Mutations of a nanobody against a DUF736 protein

The target was a DUF736 domain-containing protein from Sphingomonadaceae.

Target sequence: MNQITIGTFRRDNGSWKGRIQTLGLDAPLYLAEVDPRENEGKCPDMRVYLGDSADGLPIGEARHRPGGPGGFHIAVRIDGPLFPRPIDAMLLTAGHGDVHYLVWNRTPEPASGG

Starting nanobody, numbered sequentially along the chain: EVQLVESGGGLVQAGGSLRLSCAASGFTYYFVITGWYRQAPGKQRVVVASILSDGITDYPDSVKGRFTISRDNAKNTVYLQMNSLKPEDTAVYYCAKSFITFEGSTDHWGQGTQVTVSS

Predicted starting complex, target first:
Amino acid sequence: MNQITIGTFRRDNGSWKGRIQTLGLDAPLYLAEVDPRENEGKCPDMRVYLGDSADGLPIGEARHRPGGPGGFHIAVRIDGPLFPRPIDAMLLTAGHGDVHYLVWNRTPEPASGG
Amino acid sequence: EVQLVESGGGLVQAGGSLRLSCAASGFTYYFVITGWYRQAPGKQRVVVASILSDGITDYPDSVKGRFTISRDNAKNTVYLQMNSLKPEDTAVYYCAKSFITFEGSTDHWGQGTQVTVSS
Repeated sequence: MNQITIGTFRRDNGSWKGRIQTLGLDAPLYLAEVDPRENEGKCPDMRVYLGDSADGLPIGEARHRPGGPGGFHIAVRIDGPLFPRPIDAMLLTAGHGDVHYLVWNRTPEPASGG
Repeated sequence: EVQLVESGGGLVQAGGSLRLSCAASGFTYYFVITGWYRQAPGKQRVVVASILSDGITDYPDSVKGRFTISRDNAKNTVYLQMNSLKPEDTAVYYCAKSFITFEGSTDHWGQGTQVTVSS
């Protein structure tokens, strides 16, 4: 199995609160929407903060993408000075319930058929 | 080409049970989420069960405790066990599989199987 769950999140009034659990990072995270009036050009939908509020250290970006059982998922990119590479993960909407799962591909496969 | 084939639908009395199957073929990549959906006449299609590639499942409150999603990876088949069926469970049931990456997703749907629950 090349895809694993590395975190869990719950919705918090238009934002997301959760925790990532990997060898390199085991911490609470907060995903906050970026105000569209302060976005010019191609900005992410959300920023990722360390901790449980937007007062924490910004460590990443996220954006909504279409697809999956709930009609969308959230692409999450986390990066920091101690990371050899950014963490690219998907926050999945499994359809119902208030717990959403952050999944990571150990060895990404091509999406094409054939 | 990816093909999903649902089976196991039919007519059942209220309080009864059915087991739906979704057999997958023709795929060249792993699916992240498999889901069962239903659509009653005049209603929107809604999810009633999902299972992630690592085995985590989820259900809406309307079916929780009555419906169970499971899978047999050797047969590339996902099941929906439906117990304590009610007339409001009457719908066409579809399975869908989604391949989701950081870049986007590809969703594949079956053609559906009718479930009718009589009172």

All structures and binding changes were computed rather than measured, with a model judging each predicted interface.

Mutant 1. With the starting nanobody as the reference, glutamate in place of Asp107 was predicted to diminish binding. This CDR3 aspartate had only grazed target Gly67 and Gly68. Glutamate kept the charge and added one methylene, but the mutant could not be placed reliably on the target, and such faint contacts did not explain the loss.

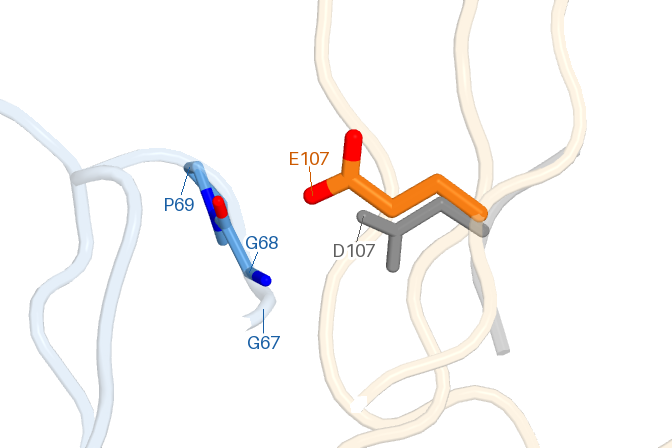
Glutamate (orange) in place of Asp107 (gray), overlaid on the reference pose, with target Gly67, Gly68 and Pro69 (blue). In every panel, a dashed line is a polar contact in that particular model; the text goes by what most predictions agree on, which may be fewer bonds.

Mutant 2. Glycine in place of Tyr29, arginine in place of Asp54 and asparagine in place of Phe99 together lowered predicted affinity. Asp54, in CDR2, had hydrogen-bonded to the backbone and side chain of target Thr5, whereas the other two only brushed the target's tail. No dependable complex emerged. Arginine's side chain, a donor, probably could not replace an acceptor, although the three effects were not separable.

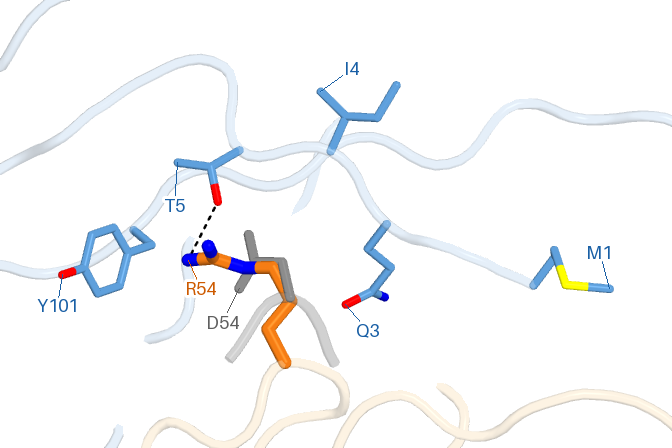
Arginine in place of Asp54, with target Gln3, Ile4, Thr5 and Tyr101.

Mutant 3. With tyrosine in place of Asp54, predicted affinity fell sharply. The binding orientation became uncertain. A bulky, neutral ring presumably could not reproduce the two hydrogen bonds that the compact carboxylate had made with target Thr5.

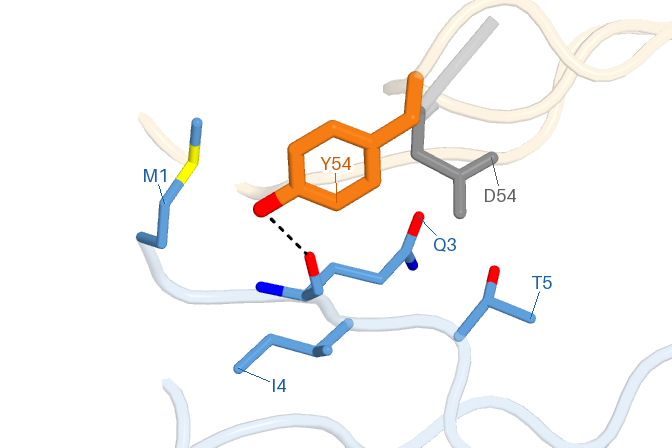
Tyrosine in place of Asp54, beside target Met1, Gln3, Ile4 and Thr5.

Mutant 4. Tryptophan in place of Phe102 brought a large predicted loss. The CDR3 phenylalanine had rested against target Ala75, Val76, Arg77 and Asp88, with its backbone hydrogen-bonded to Arg65. The mutant found no convincing position, which suggested that the larger indole did not fit this surface.

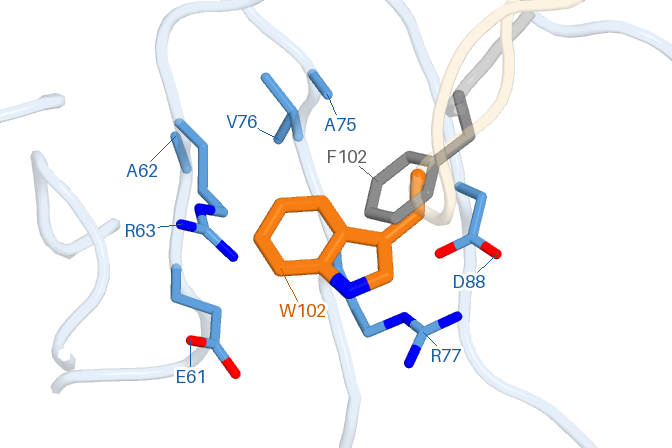
Tryptophan in place of Phe102, near target Ala75, Val76, Arg77 and Asp88.

Mutant 5. Valine in place of Ile100 was predicted to boost binding. Shorter by one carbon, this CDR3 residue kept its contacts with target His73 and Met90, added Leu92 and formed a backbone hydrogen bond to Asn105. Nanobody Ser105 and Asp107 settled against target Gly67, although nanobody Asp58 lost a hydrogen bond. The smaller hydrophobe may have let the loop sit closer. This mutant became the reference.

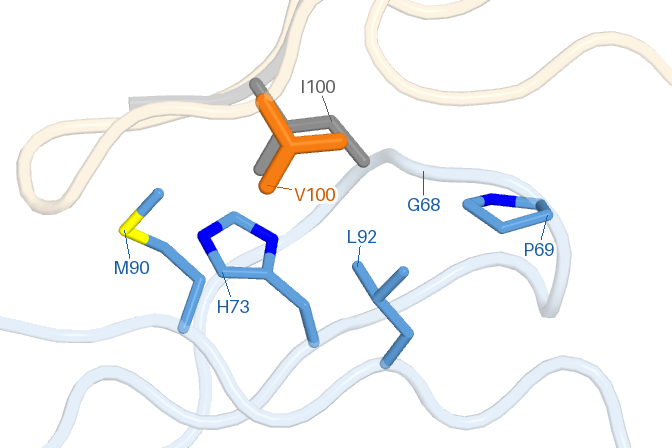
Valine in place of Ile100, with target His73, Met90 and Leu92.

Mutant 6. With tryptophan in place of Phe27, the modelled interface deteriorated. The CDR1 phenylalanine had scarcely reached target Ala111, and tryptophan made no lasting contact. Nanobody Asp107 lost its packing against target Gly67, while framework Tyr37 gained contact with target Pro69. This exchange offered no clear explanation.

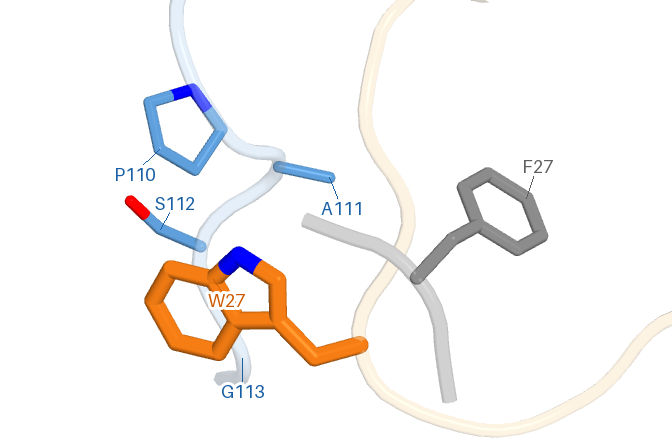
Tryptophan in place of Phe27, with the reference overlaid on the mutant's pose near target Pro110 to Gly113.

Mutant 7. Glutamine in place of Val32 and tryptophan in place of Leu52 were predicted to diminish binding greatly. Val32, in CDR1, had touched target Gln3 and Leu92, and Leu52, in CDR2, had lain against target Tyr101. The new complex could not be modelled with confidence. Both replacements were larger, so either might have crowded the target's strands.

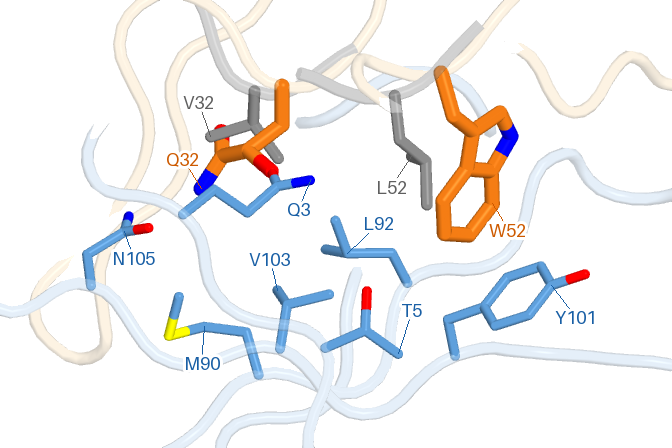
Glutamine in place of Val32 and tryptophan in place of Leu52, with target Gln3, Leu92 and Tyr101.

Mutant 8. Alanine in place of Ile56 caused a steep fall in predicted affinity. The CDR2 isoleucine had spanned target Thr5 and Tyr101, and without it no reliable binding mode was found. A methyl group was probably too short to cover the same nonpolar surface.

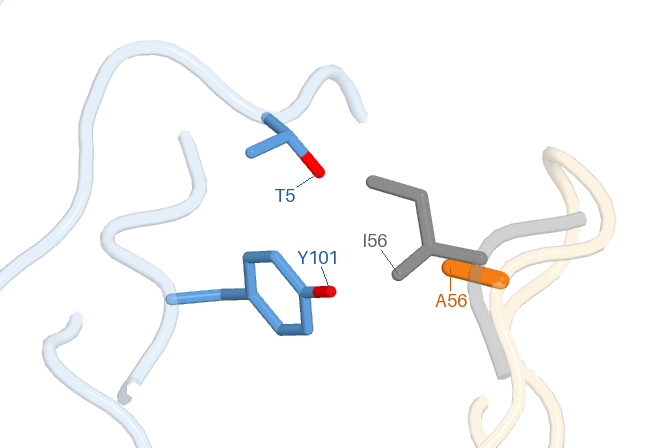
Alanine in place of Ile56, beside target Thr5 and Tyr101.

Mutant 9. Isoleucine in place of Ser105 gave a large predicted loss. In CDR3, serine had nestled against target Gly67 and hydrogen-bonded to the backbone of Gly68. The mutant's placement was uncertain. Isoleucine lacked the hydroxyl, and its branch close to the main chain may have fitted poorly against the glycines.

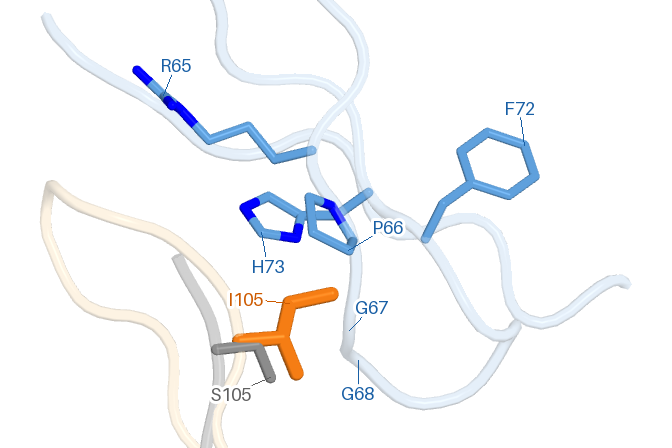
Isoleucine in place of Ser105, overlaid on the reference pose, with target Gly67, Gly68 and His73.

Mutant 10. With leucine in place of both Phe102 and Ser105, predicted affinity rose. Nanobody Leu102 held no steady contact in this model, while Leu105 traded serine's hydrogen bond for packing against target Gly67, Gly68, His73 and Met90. Nanobody Asp58 and Glu103 gained hydrogen bonds to target His96 and Arg65, respectively, but nanobody Val100 lost several contacts. This comparison alone could not apportion the gain. Both mutations entered the reference.

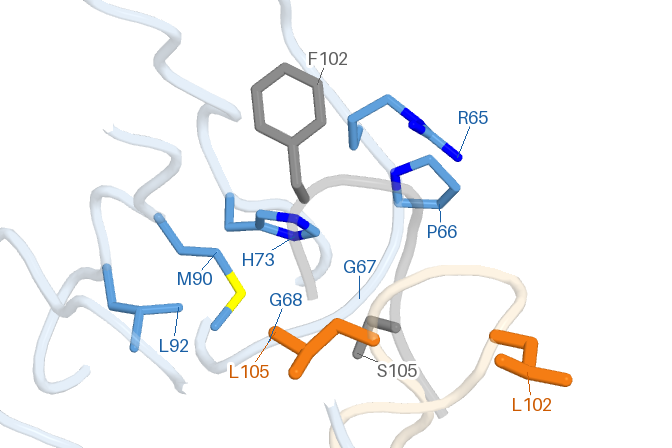
Leucine in place of Ser105 and Phe102, with target Arg65, Gly67, His73 and Met90.

Mutant 11. Phenylalanine in place of Tyr59, glycine in place of Ser98 and phenylalanine in place of Leu105 made the modelled interface deteriorate severely. Tyr59 had lightly touched target His96, and Ser98 had skimmed target Gly68 and Pro69. No trustworthy arrangement remained. A rigid ring may have overfilled leucine's space, or glycine may have loosened CDR3, but no mutation was isolated.

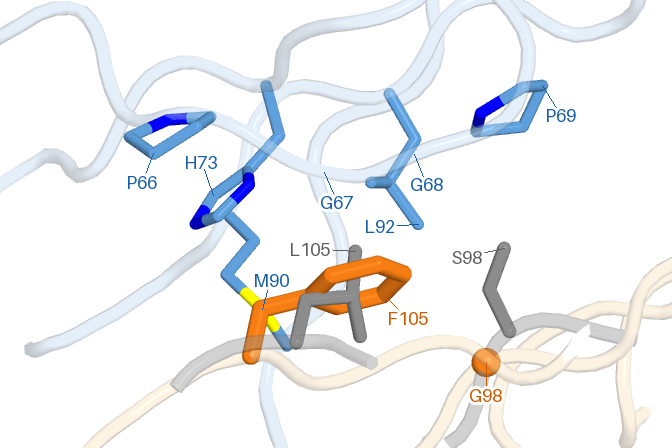
Phenylalanine in place of Leu105 and glycine in place of Ser98, with target Gly67, Gly68, Pro69 and His73.

Mutant 12. Serine in place of Leu105 produced a predicted gain. Serine gave up packing against target His73 and Met90 but recovered the hydrogen bond to the Gly68 backbone, suggesting that this exposed main chain preferred a small polar partner. Nanobody Ile33 also gained contact with target Leu92 and Ala94. This mutant became the reference. It differed from mutant 5 only by leucine in place of Phe102, so that mutation was favorable on its own.

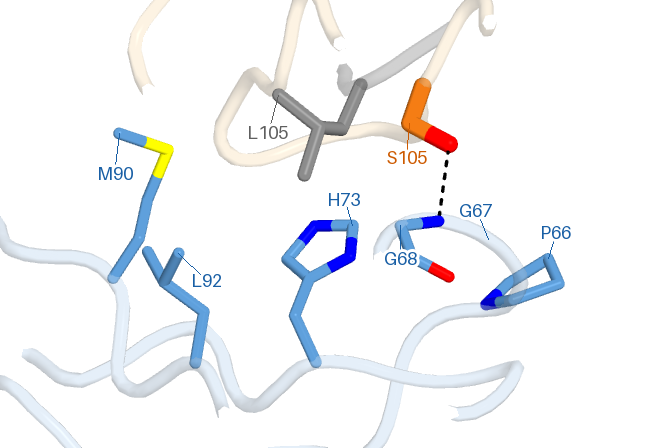
Serine in place of Leu105, near target Gly67, Gly68, His73 and Met90.

Mutant 13. Glutamate in place of Ser53 was predicted to diminish binding substantially. The CDR2 serine had hydrogen-bonded to both the backbone and side chain of target Gln3, whereas glutamate merely leaned against that residue. Its longer, charged side chain could not donate a hydrogen bond and apparently made a poor substitute for the hydroxyl.

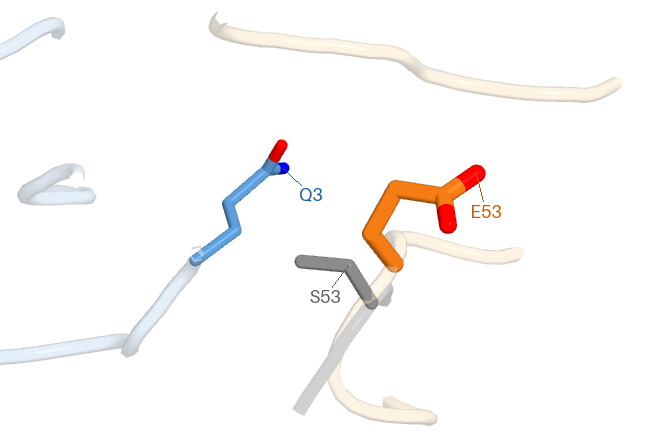
Glutamate in place of Ser53, beside target Gln3.

Mutant 14. With glycine in place of Tyr30, alanine in place of Val32 and glutamine in place of Tyr59, the modelled interface improved. Tyr30 had grazed target Asn2 and Gln3, and Val32 had contacted target Gln3, Leu92 and Val103. Both smaller residues instead formed backbone hydrogen bonds to Gln3, and nanobody Tyr29 engaged target Asn105 and Thr107. Position 59 stayed at the fringe of target His96. Reduced bulk may have let CDR1 approach more closely, although no single mutation could be credited. All three passed into the reference.

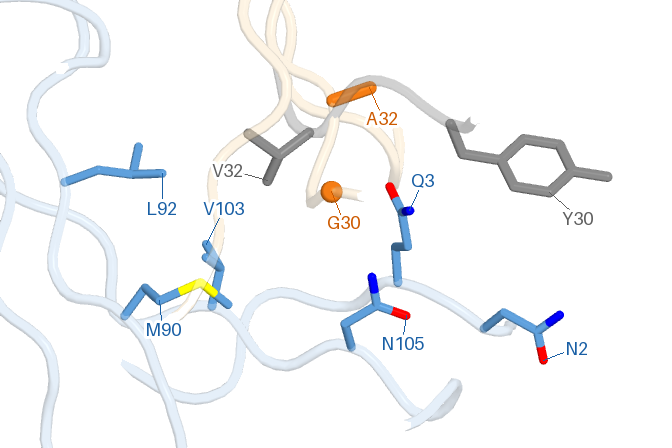
Alanine in place of Val32 and glycine in place of Tyr30, with target Asn2, Gln3, Leu92 and Val103.

Mutant 15. Arginine in place of Leu52 lowered predicted affinity sharply. It retained leucine's contact with target Tyr101, reached Leu92 and hydrogen-bonded to Thr5, but nanobody Tyr29 lost its hydrogen bonds to the target's tail. That disruption, or the cost of burying a charge in a largely nonpolar patch, may have outweighed the added contacts.

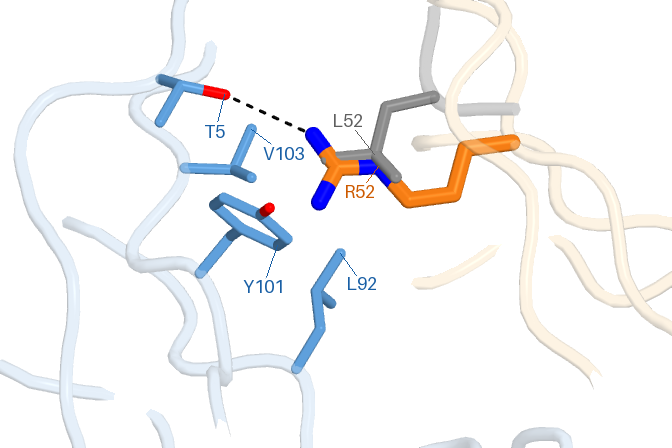
Arginine in place of Leu52, with target Thr5, Leu92, Tyr101 and Val103.

Mutant 16. Asparagine in place of Asp54 led to a large predicted loss. Although similar in size, it kept only the hydrogen bond to the side chain of target Thr5, losing the backbone bond and the packing against Ile4 and Thr5. Together with mutants 2 and 3, this pointed to a need for the carboxylate's two acceptor oxygens.

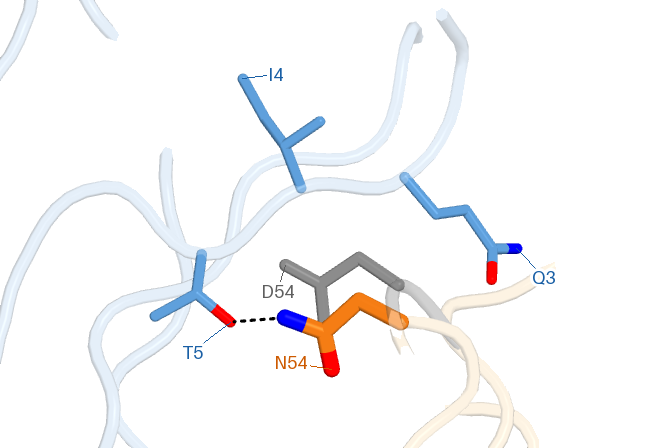
Asparagine in place of Asp54, beside target Gln3, Ile4 and Thr5.

Mutant 17. With phenylalanine in place of Tyr29 and arginine in place of Leu102, predicted affinity fell steeply. Tyr29 had lain along target Asn105 and Thr107 to Pro110, hydrogen-bonding to the backbone, whereas phenylalanine, lacking the hydroxyl, kept no stable contact. Leu102 had by now settled against target Asp88, Ala89, Met90 and Glu109. Arginine formed a salt bridge with target Asp88 but approached the like-charged Arg77. Either mutation could have caused the loss.

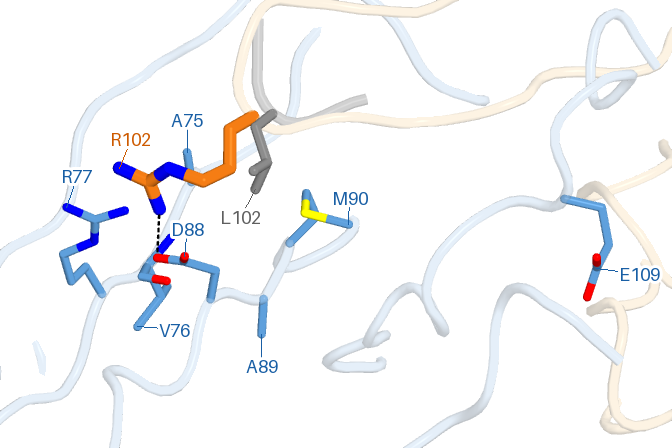
Arginine in place of Leu102, with target Ala75, Arg77, Asp88 and Met90.

The best design overall was mutant 14, with a large predicted gain over the starting nanobody and a confidently modelled interface. It differed from the start by carrying Gly30, Ala32, Gln59, Val100 and Leu102.

Final sequence: EVQLVESGGGLVQAGGSLRLSCAASGFTYGFAITGWYRQAPGKQRVVVASILSDGITDQPDSVKGRFTISRDNAKNTVYLQMNSLKPEDTAVYYCAKSFVTLEGSTDHWGQGTQVTVSS

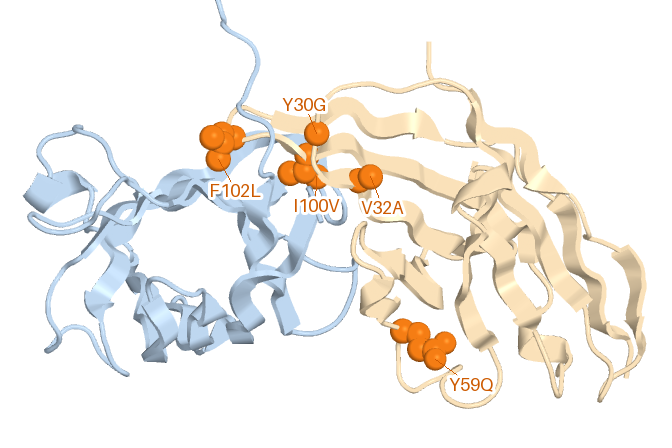
The final complex, with the target pale blue, the nanobody pale orange and the side chains that differ from the start as orange spheres.

Against this target, the predictions favored short polar side chains in CDR2: serine at 53 for target Gln3 and aspartate at 54 for target Thr5. Beside them, aliphatic Leu52 and Ile56 covered target Tyr101. In CDR3, they favored modest hydrophobes, with valine at 100 against target His73, Met90 and Leu92, and leucine at 102 beside target Asp88 to Met90. Serine at 105 best suited the backbone of the target's Gly67 and Gly68. In CDR1, the preferred combination had small residues at 30 and 32 and tyrosine at 29 along the target's tail, though that evidence came only from grouped mutations.

The predictions argued against replacing the carboxylate at nanobody position 54, putting long charged residues at 52 or 53, trimming 56 to alanine, or adding bulk at 27, 102, 105 or 107.